# Side-chain replacements in a nanobody designed against dihydroneopterin aldolase

Target, dihydroneopterin aldolase from Pseudomonadota: MADYTTILDGLEVAMRLGIHPHEAAPQRVRLSVWMTVDYADPPSADAIDEVLDYDFLRDGILAMAAGPGFALQETLVEAIAALCLADPRVRQVRVRSLKPDVYPDAAVGCEIVRTR

Starting nanobody, numbered sequentially along the chain: QVQLQESGGGLVAAGGSLRLSCAASGNLSRMLVAGWYRQAPGKERELVASILLNVLTEYADSVKGRFTISRDNAKNTVYLAMASLKPEDTAVYYCAAAGPSGVGGNYLEEEAYNYWGQGTQVTVSS

In silico complex, binder last:
């Protein structure tokens, strides 16, 4: 039994996020995902099909960003967590969302951890 | 590559219900978004419902509260449950889907979908 953490760190997207009128335009959002993945055995061949395909995760997040947006960061991180947990090999996921432009000297965000 | 085939259409009295199914050949779980569109005679094809990643659903205002989209990747099937049907719901209903390479923009827009079914007729009698 082998535990690996697959990381998508600091993906920046433009998306509509928030309920304030000036938030109707896309904003920069920085997203990070840590997935604890349970492989039955350590990868023995150097082959992509033995490990989690993080390209699908990135593409799913980009599709969310291209859509109508979210009112709450909490809703966004829950959607990303649900995407990750759709792969049965994912045992635990951590998702962090940051809005880096809310303050000149701080980012504001939300982080969750979900376990299978 | 995904191929889509709709079923479940037919004639139904106003106030009735139907459930449309869209069988997919290929791996539906690799599709980021699935949706249902409809086209009445002489009208533009319009979005009825979409579902992104089994998580985010959107509905046309005209069907909210009456229609429900769902997908079951294990059965390679997308569903549209339709209740409280009205004569204005009469149309050909199309199943549509998009994967990562096909999503070129807002998935509420028709051009974001690159796989389409042949359509199934729904007729609601008054």
């Amino acid at each position: 039994m082998a535990d690996y953490t697959t990381i998508l760190d600091g993906l920046e997207v433009a998306m509509r996020l928030g309920i304030h009128p000036h938030e109707a335009a896309p904003q920069r959002v920085r997203l990070s995902v840590w997935m604890t993945v349970d492989y039955a055995d350590p990868p023995s061949a150097d082959a992509i099909d033995e490990v989690l395909d993080y390209d699908f995760l990135r593409d799913g997040i980009l599709a969310m960003a291209a859509g109508p947006g979210f009112a709450l960061q909490e809703t966004l991180v829950e959607a990303i967590a649900a995407l990750c947990l759709a792969d049965p090999r994912v045992r635990q996921v951590r998702v962090r969302s940051l809005k880096p432009d809310v303050y000149p000297d701080a980012a504001v965000g939300c982080e969750i951890v979900r376990t299978r | 590559q995904v191929q889509l085939q709709e079923s479940g259409g037919g004639l139904v009295a106003a106030g009735g219900s139907l459930r449309l199914s869209c069988a997919a050949s290929g791996n539906l779980s690799r599709m980021l978004v699935a949706g249902w569109y409809r086209q009445a005679p002489g009208k533009e094809r319009e979005l009825v419902a979409s579902i992104l990643l089994n998580v985010l659903t959107e509905y046309a205002d005209s069907v909210k509260g009456r229609f429900t989209i769902s997908r079951d990747n294990a059965k390679n099937t997308v569903y549209l449950a339709m209740a409280s049907l009205k004569p204005e719901d009469t149309a050909v209903y199309y199943c549509a889907a998009a994967g990562p390479s096909g999503v070129g923009g807002n998935y509420l827009e028709e051009e974001a979908y690159n796989y389409w079914g042949q359509g199934t007729q729904v007729t609601v009698s008054s």

All structures and outcomes below were predicted by a structural model, and none was verified by measurement.

Step 1. Glutamate in place of Tyr107, in the nanobody's CDR3, was predicted to be severely damaging. The tyrosine had rested against Gly67 and Pro68 in a target loop, whereas the variant could not be placed reliably on the target. Glycine and proline offer a flat, uncharged surface that probably suited a ring better than a carboxylate. The starting design remained the baseline.

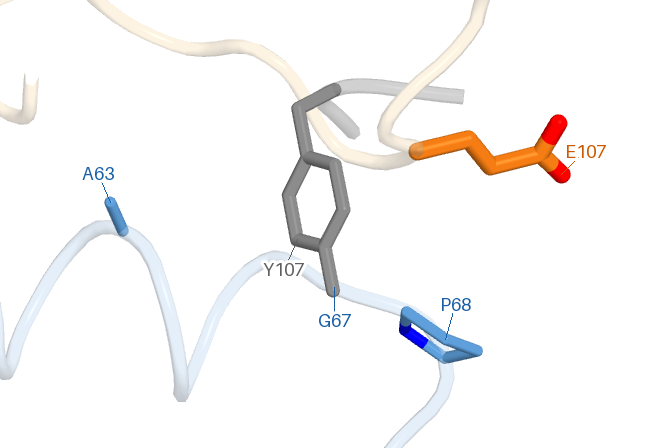
Glutamate in place of Tyr107 near target Ala63, Gly67 and Pro68, with the old side chain gray, the new one orange and target residues blue. Throughout, dashed lines are the polar contacts of just the one model drawn; the discussion ignores those that don't recur across predictions.

Step 2. Isoleucine in place of both Leu53 and Leu56, in CDR2, was predicted to be tolerated. Position 53 kept target Leu83 and exchanged Phe56 and Gly60 for Met64 and Ala82, while position 56 kept target Phe70 and added Thr75. The nanobody's Leu32 and Leu52 also rearranged their contacts. One set of largely nonpolar contacts seemed to compensate for another, and the baseline was unchanged.

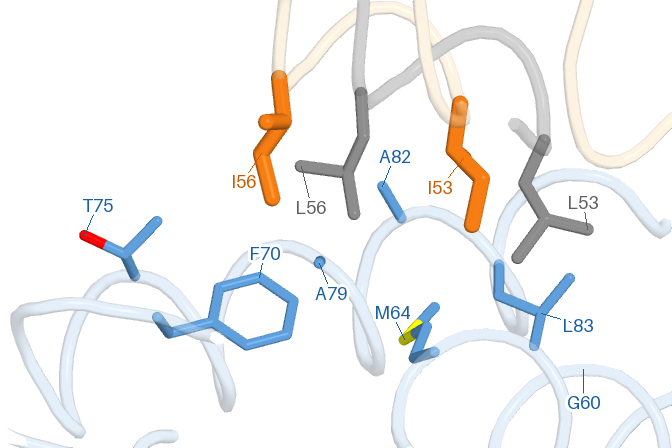
Isoleucine in place of Leu53 and Leu56, with target Gly60, Met64, Phe70, Thr75, Ala82 and Leu83.

Step 3. With methionine in place of Arg30, in CDR1, the modelled interaction got stronger. Arginine had only grazed target Phe56, but methionine lay against Ala86. The nanobody also repositioned: its Leu52 reached target Phe70 and its Leu53 reached Ala79 and Ala82, while its Leu32 left target Phe56 and Asp59. An uncharged chain may have eased this seating on a nonpolar surface. Met30 entered the baseline.

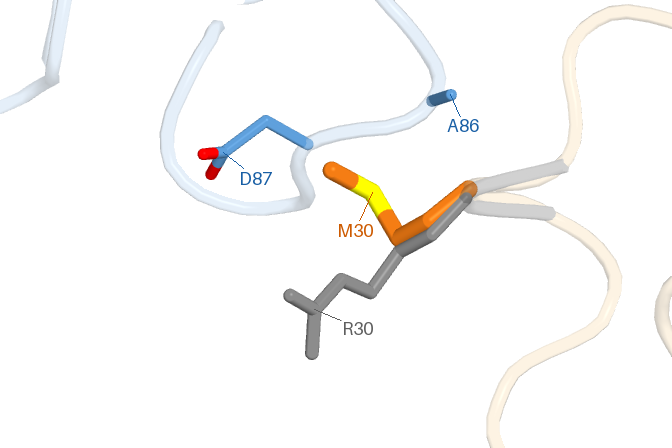
Methionine in place of Arg30 beside target Ala86 and Asp87, with the old nanobody overlaid on the new pose.

Step 4. Isoleucine in place of Leu53, now alone, scored level with the baseline. Leucine had touched target Ala79, Ala82 and Leu83, of which isoleucine retained only Leu83. The nanobody's Asn106 also left target Gly67. Keeping a hydrophobic group against Leu83 apparently mattered more than its branching. Leucine stayed.

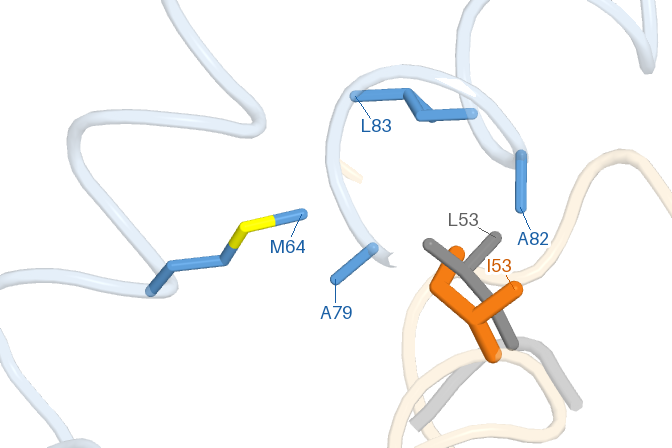
Isoleucine in place of Leu53, with target Met64, Ala79, Ala82 and Leu83.

Step 5. Two CDR3 replacements, glycine in place of Ser101 and aspartate in place of Asn106, left predicted affinity about the same. Glycine gave up the serine's hydrogen bond to target Asp59, and aspartate, close to asparagine in shape, preserved the contact with Gly67. The hydrogen bond therefore looked dispensable, although the replacements could have offset each other. Neither was kept.

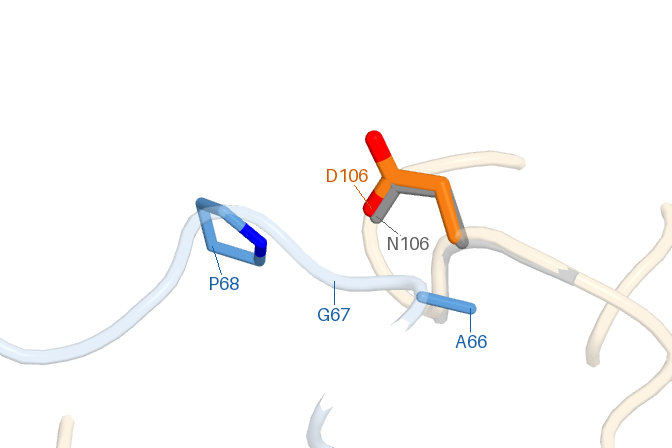
Aspartate in place of Asn106, with target Ala66, Gly67 and Pro68.

Step 6. Lysine in place of Ser101 was predicted to be tolerated. The hydrogen bond to target Asp59 disappeared again, and lysine merely brushed that residue. Opposite charges in the same neighborhood need not form a salt bridge, particularly where water competes for both. The baseline kept its serine.

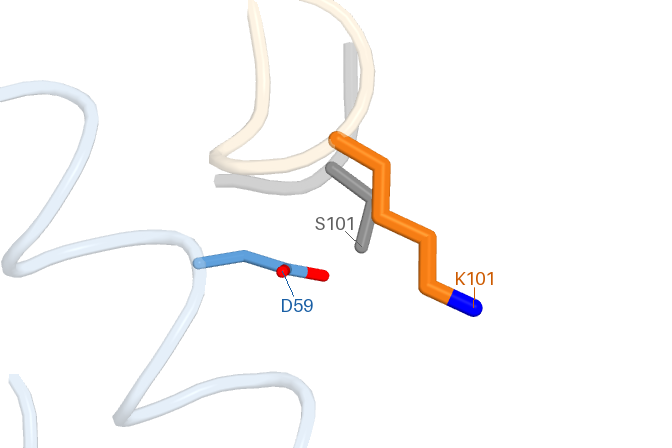
Lysine in place of Ser101, near target Asp59.

Step 7. Glycine in place of Ser101, together with leucine in place of Tyr107, scored far below the baseline and was discarded. No dependable binding arrangement emerged. Because Gly101 had been accommodated in step 5, suspicion fell on the loss of tyrosine from target Gly67 and Pro68. Hydrophobicity alone was perhaps insufficient there, since leucine lacks a broad, flat face.

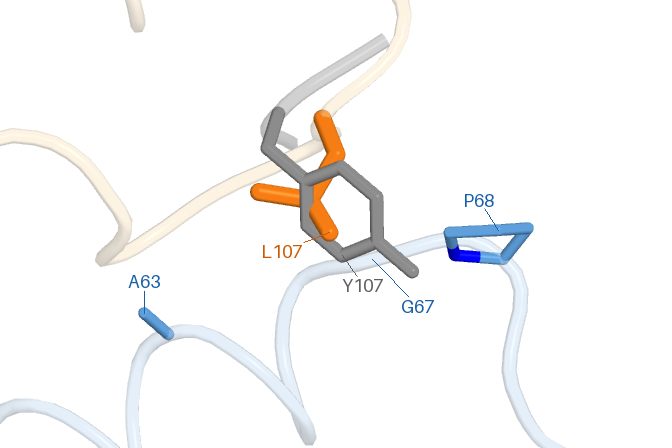
Leucine in place of Tyr107, with target Ala63, Gly67 and Pro68.

Step 8. Isoleucine in place of Asn106 was expected to reduce affinity sharply. Asparagine had sat against target Gly67, but the variant found no convincing position on the target. Given that aspartate had been acceptable, this site may have needed a compact polar residue. Isoleucine branches close to the backbone and could have disfavored the CDR3 conformation. Asn106 was retained.

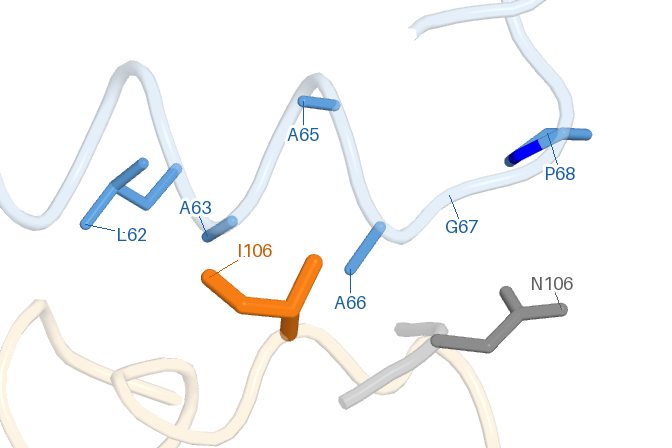
Isoleucine in place of Asn106, with target Leu62, Ala63 and the stretch from Ala65 to Pro68.

Step 9. Phenylalanine in place of Leu53, paired with asparagine in place of Gly102, was predicted to be advantageous. The ring touched target Ala82 and Leu83 but not Ala79, while position 102, in CDR3, had no lasting contact before or after. The nanobody's Leu32 gained target Met64, Val55 gained Thr75, and Pro100 moved from Asp59 to Leu83. Fuller nonpolar packing was a plausible explanation, though neither replacement was tested alone. Both joined the baseline.

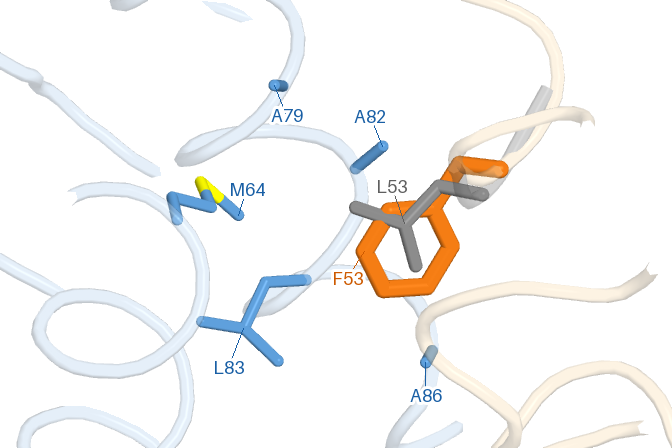
Phenylalanine in place of Leu53, with target Met64, Ala79, Ala82, Leu83 and Ala86.

Step 10. The modelled interaction got much weaker with glutamate in place of Ser101 and tyrosine in place of Gly105. Serine had hydrogen-bonded to target Asp59 and glycine had skimmed Ala66, but the variant could not be positioned with confidence. Charge repulsion and added bulk in CDR3 were both conceivable, yet the contacts established neither. The baseline stood.

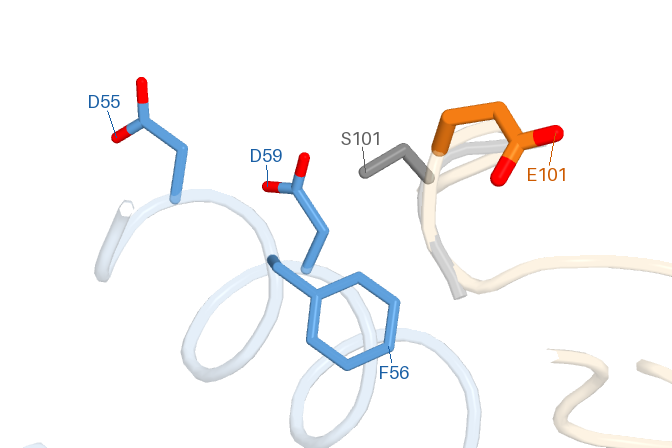
Glutamate in place of Ser101, with target Asp55, Phe56 and Asp59.

Step 11. Arginine in place of Met30, combined with tyrosine in place of Gly105, scored below the baseline. Position 30 exchanged its contact with target Ala86 for a salt bridge to target Asp53, and Tyr105 hardly reached Ala66. As the nanobody moved, its Leu32, Leu52 and Phe53 left target Met64, Phe70 and Ala82 for Asp59, Ala63 and Gly60, respectively. A new salt bridge was thus no guarantee of improvement, and the pair was dropped.

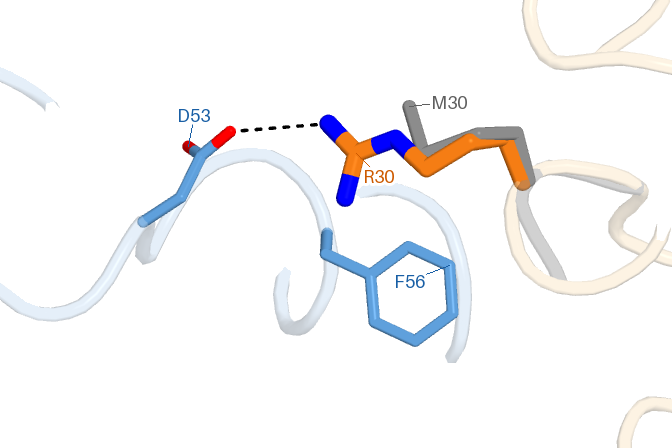
Arginine in place of Met30 beside target Asp53 and Phe56, with the old nanobody overlaid on the new pose.

Step 12. Arginine in place of Leu32, tryptophan in place of Ser101 and glutamine in place of Leu108 were together predicted to be severely damaging. The original residues had contacted target Met64, Asp59 and Pro68, respectively, and the variant had no reliable placement. Putting charged or polar groups against nonpolar partners may have been costly, as may the bulk of tryptophan. None could be singled out, and none was kept.

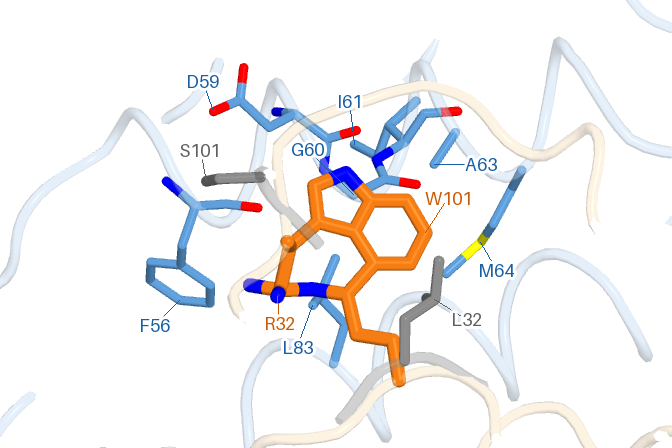
Tryptophan in place of Ser101 and arginine in place of Leu32, with target Phe56, Asp59, Gly60, Ala63 and Met64.

Step 13. Methionine in place of Ala98, glutamate in place of Ser101 and phenylalanine in place of Gly105, all in CDR3, were expected to enhance affinity. Met98 and Glu101 made no persistent target contact, and Phe105 only grazed Ala66. The nanobody settled differently, with Met30 leaving target Ala86, and Leu32, Leu52 and Phe53 gaining target Asp59, Ala63 and Gly60. Similar changes had accompanied the decline in step 11, so contacts did not explain the gain. An effect on loop shape was possible, and Glu101 was evidently acceptable in this company. All three entered the baseline.

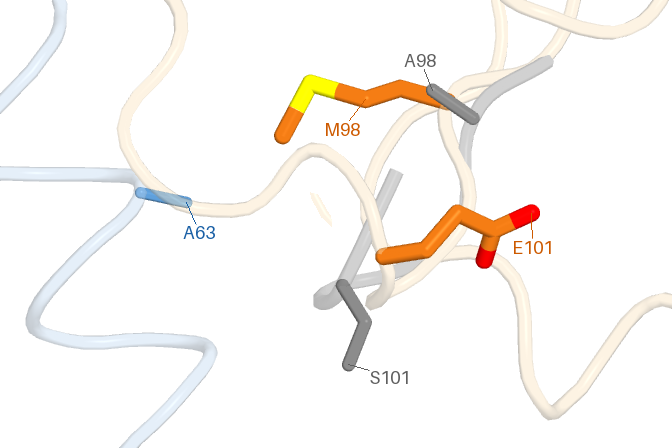
Glutamate in place of Ser101 and methionine in place of Ala98 near target Ala63, with the old nanobody overlaid on the new pose.

Step 14. Tyrosine in place of Phe53, with phenylalanine in place of Tyr107, made the modelled interaction weaker. Both rings kept their partners, and Tyr53 added a hydrogen bond to the backbone of target Phe56. However, the nanobody's Val55 lost target Ala79 and its Leu56 lost Met64. The added bond may not have repaid that looser packing, or the hydroxyl at 107 may have mattered. The baseline was unchanged.

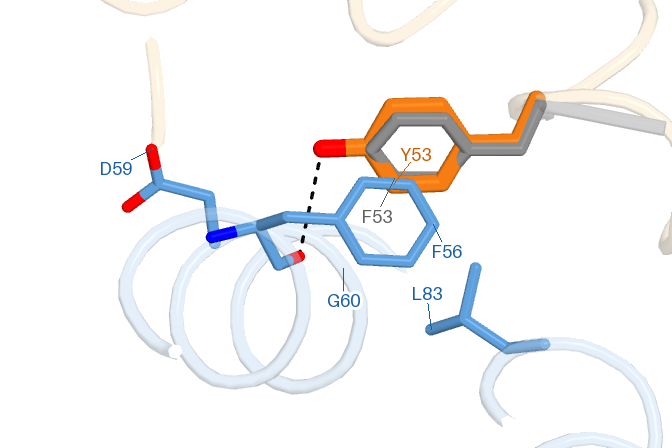
Tyrosine in place of Phe53, with target Phe56, Asp59, Gly60 and Leu83.

Step 15. Leucine in place of Phe53, glutamate in place of Asn54 and glycine in place of Phe105 scored far below the baseline. Leucine held target Leu83 but lost Gly60. Position 54 remained without a steady partner, and position 105 stayed at the fringe of target Ala66. Such modest contact changes did not account for so large a fall, and the combination was set aside.

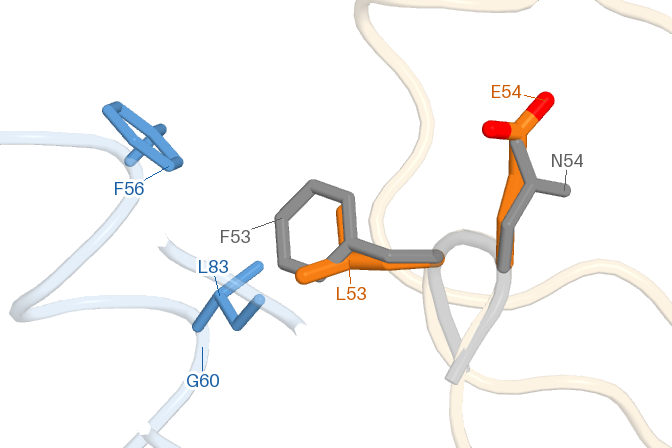
Leucine in place of Phe53 and glutamate in place of Asn54, with target Phe56, Gly60 and Leu83.

Step 16. Alanine in place of Leu52, in CDR2, was expected to reduce affinity greatly. Leucine had covered target Ala63 and Met64, which alanine did not reach. The nanobody's Phe53 took over those residues, but both it and Val55 lost target Leu83, and Leu56 lost Met64. Shortening one side chain appeared to disturb the whole hydrophobic cluster, so Leu52 stayed.

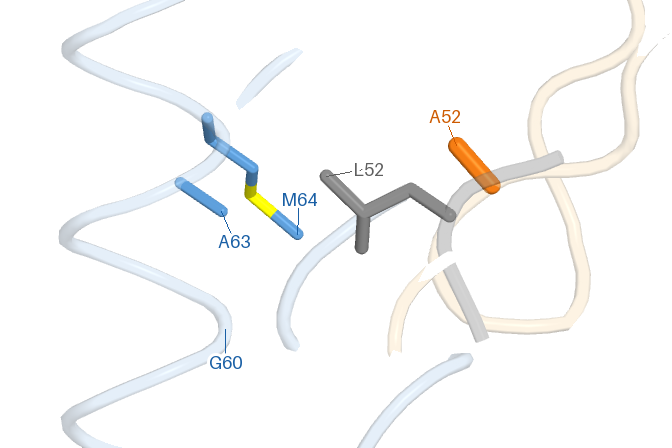
Alanine in place of Leu52, with target Gly60, Ala63 and Met64.

Step 17. Tryptophan in place of Val55, alongside histidine in place of Phe105, was predicted to be strongly damaging. Tryptophan kept target Ala79 and Ala82 but lost Leu83, and histidine, like phenylalanine, scarcely met Ala66. The nanobody's Phe53 gained target Met64, but its Leu56 came away from Met64, Phe70 and Ala79. The large indole may have displaced its neighbor, though histidine could have contributed. Neither was adopted.

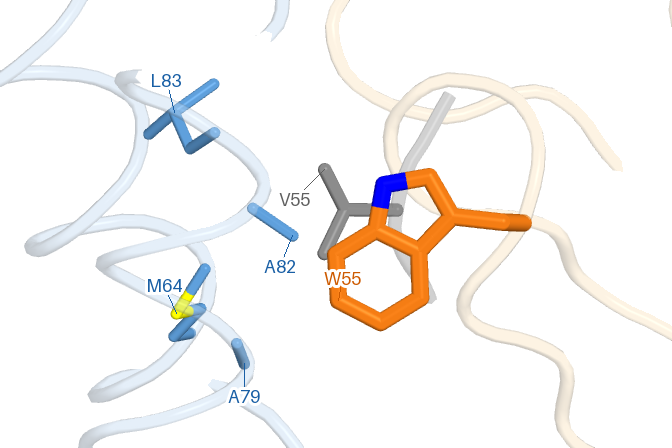
Tryptophan in place of Val55, with target Met64, Ala79, Ala82 and Leu83.

Step 18. With isoleucine in place of Leu52, the modelled interaction got much weaker. Isoleucine still touched target Ala63 and Met64, but the nanobody's Leu56 lost Met64 and Ala79, so the baseline kept leucine. Leu56 had also lost Met64 in step 16, suggesting that leucine's particular shape at 52 helped seat the rest of CDR2.

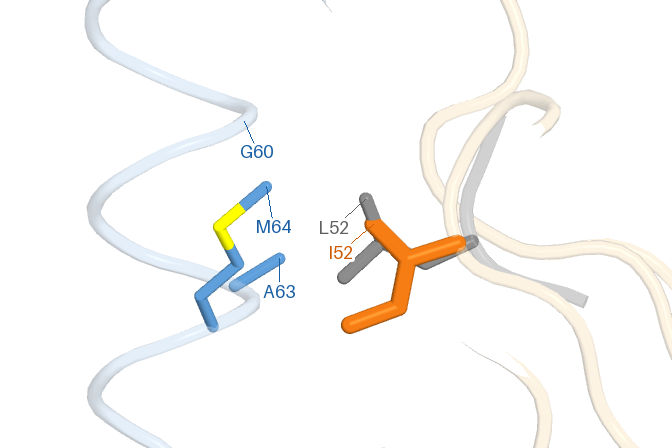
Isoleucine in place of Leu52, with target Gly60, Ala63 and Met64.

The best design overall came from step 13 and carried Met30, Phe53, Met98, Glu101, Asn102 and Phe105. It scored far above the start, with a moderately confident predicted interface.

Final nanobody: QVQLQESGGGLVAAGGSLRLSCAASGNLSMMLVAGWYRQAPGKERELVASILFNVLTEYADSVKGRFTISRDNAKNTVYLAMASLKPEDTAVYYCAAMGPENVGFNYLEEEAYNYWGQGTQVTVSS

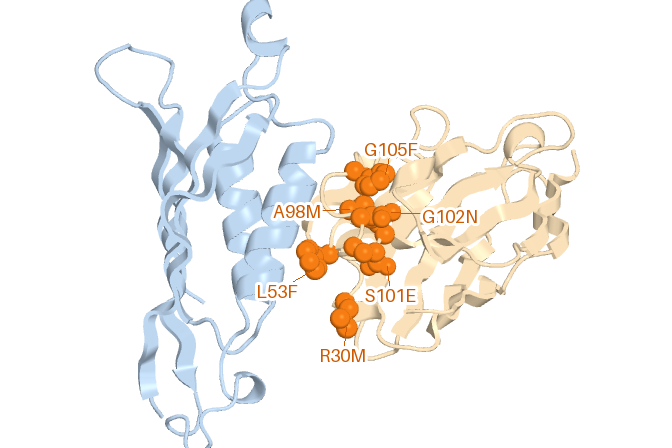
The final complex, with the target pale blue, the nanobody pale orange and side chains that differ from the start as orange spheres.

For this target, the predictions favored a closely fitted hydrophobic CDR2 against a largely nonpolar helical surface. They called for leucine specifically at nanobody position 52, over target Ala63 and Met64. Position 53 suited a hydrophobic residue against target Leu83, with phenylalanine in the best design. A compact Val55 met target Ala79, Ala82 and Leu83, while Leu56 spanned Met64, Phe70 and Ala79.

In CDR3, the predictions favored tyrosine at 107 against target Ala63, Gly67 and Pro68, with a small polar residue at 106 beside Ala66. The nanobody's Leu32, Val103 and Leu108 completed the interface at target Asp59, Leu62 and Pro68. Methionine was preferred to arginine at 30, position 101 accepted varied chemistry, and the contributions of Met98, Asn102 and Phe105 remained unresolved.

The predictions argued against shortening or rebranching Leu52, putting isoleucine at 106 and removing the ring at 107. Less certainly, they disfavored great bulk at 55 and polar replacements for Leu32 and Leu108. Variants that added a salt bridge or hydrogen bond while giving up nonpolar contacts brought no predicted benefit.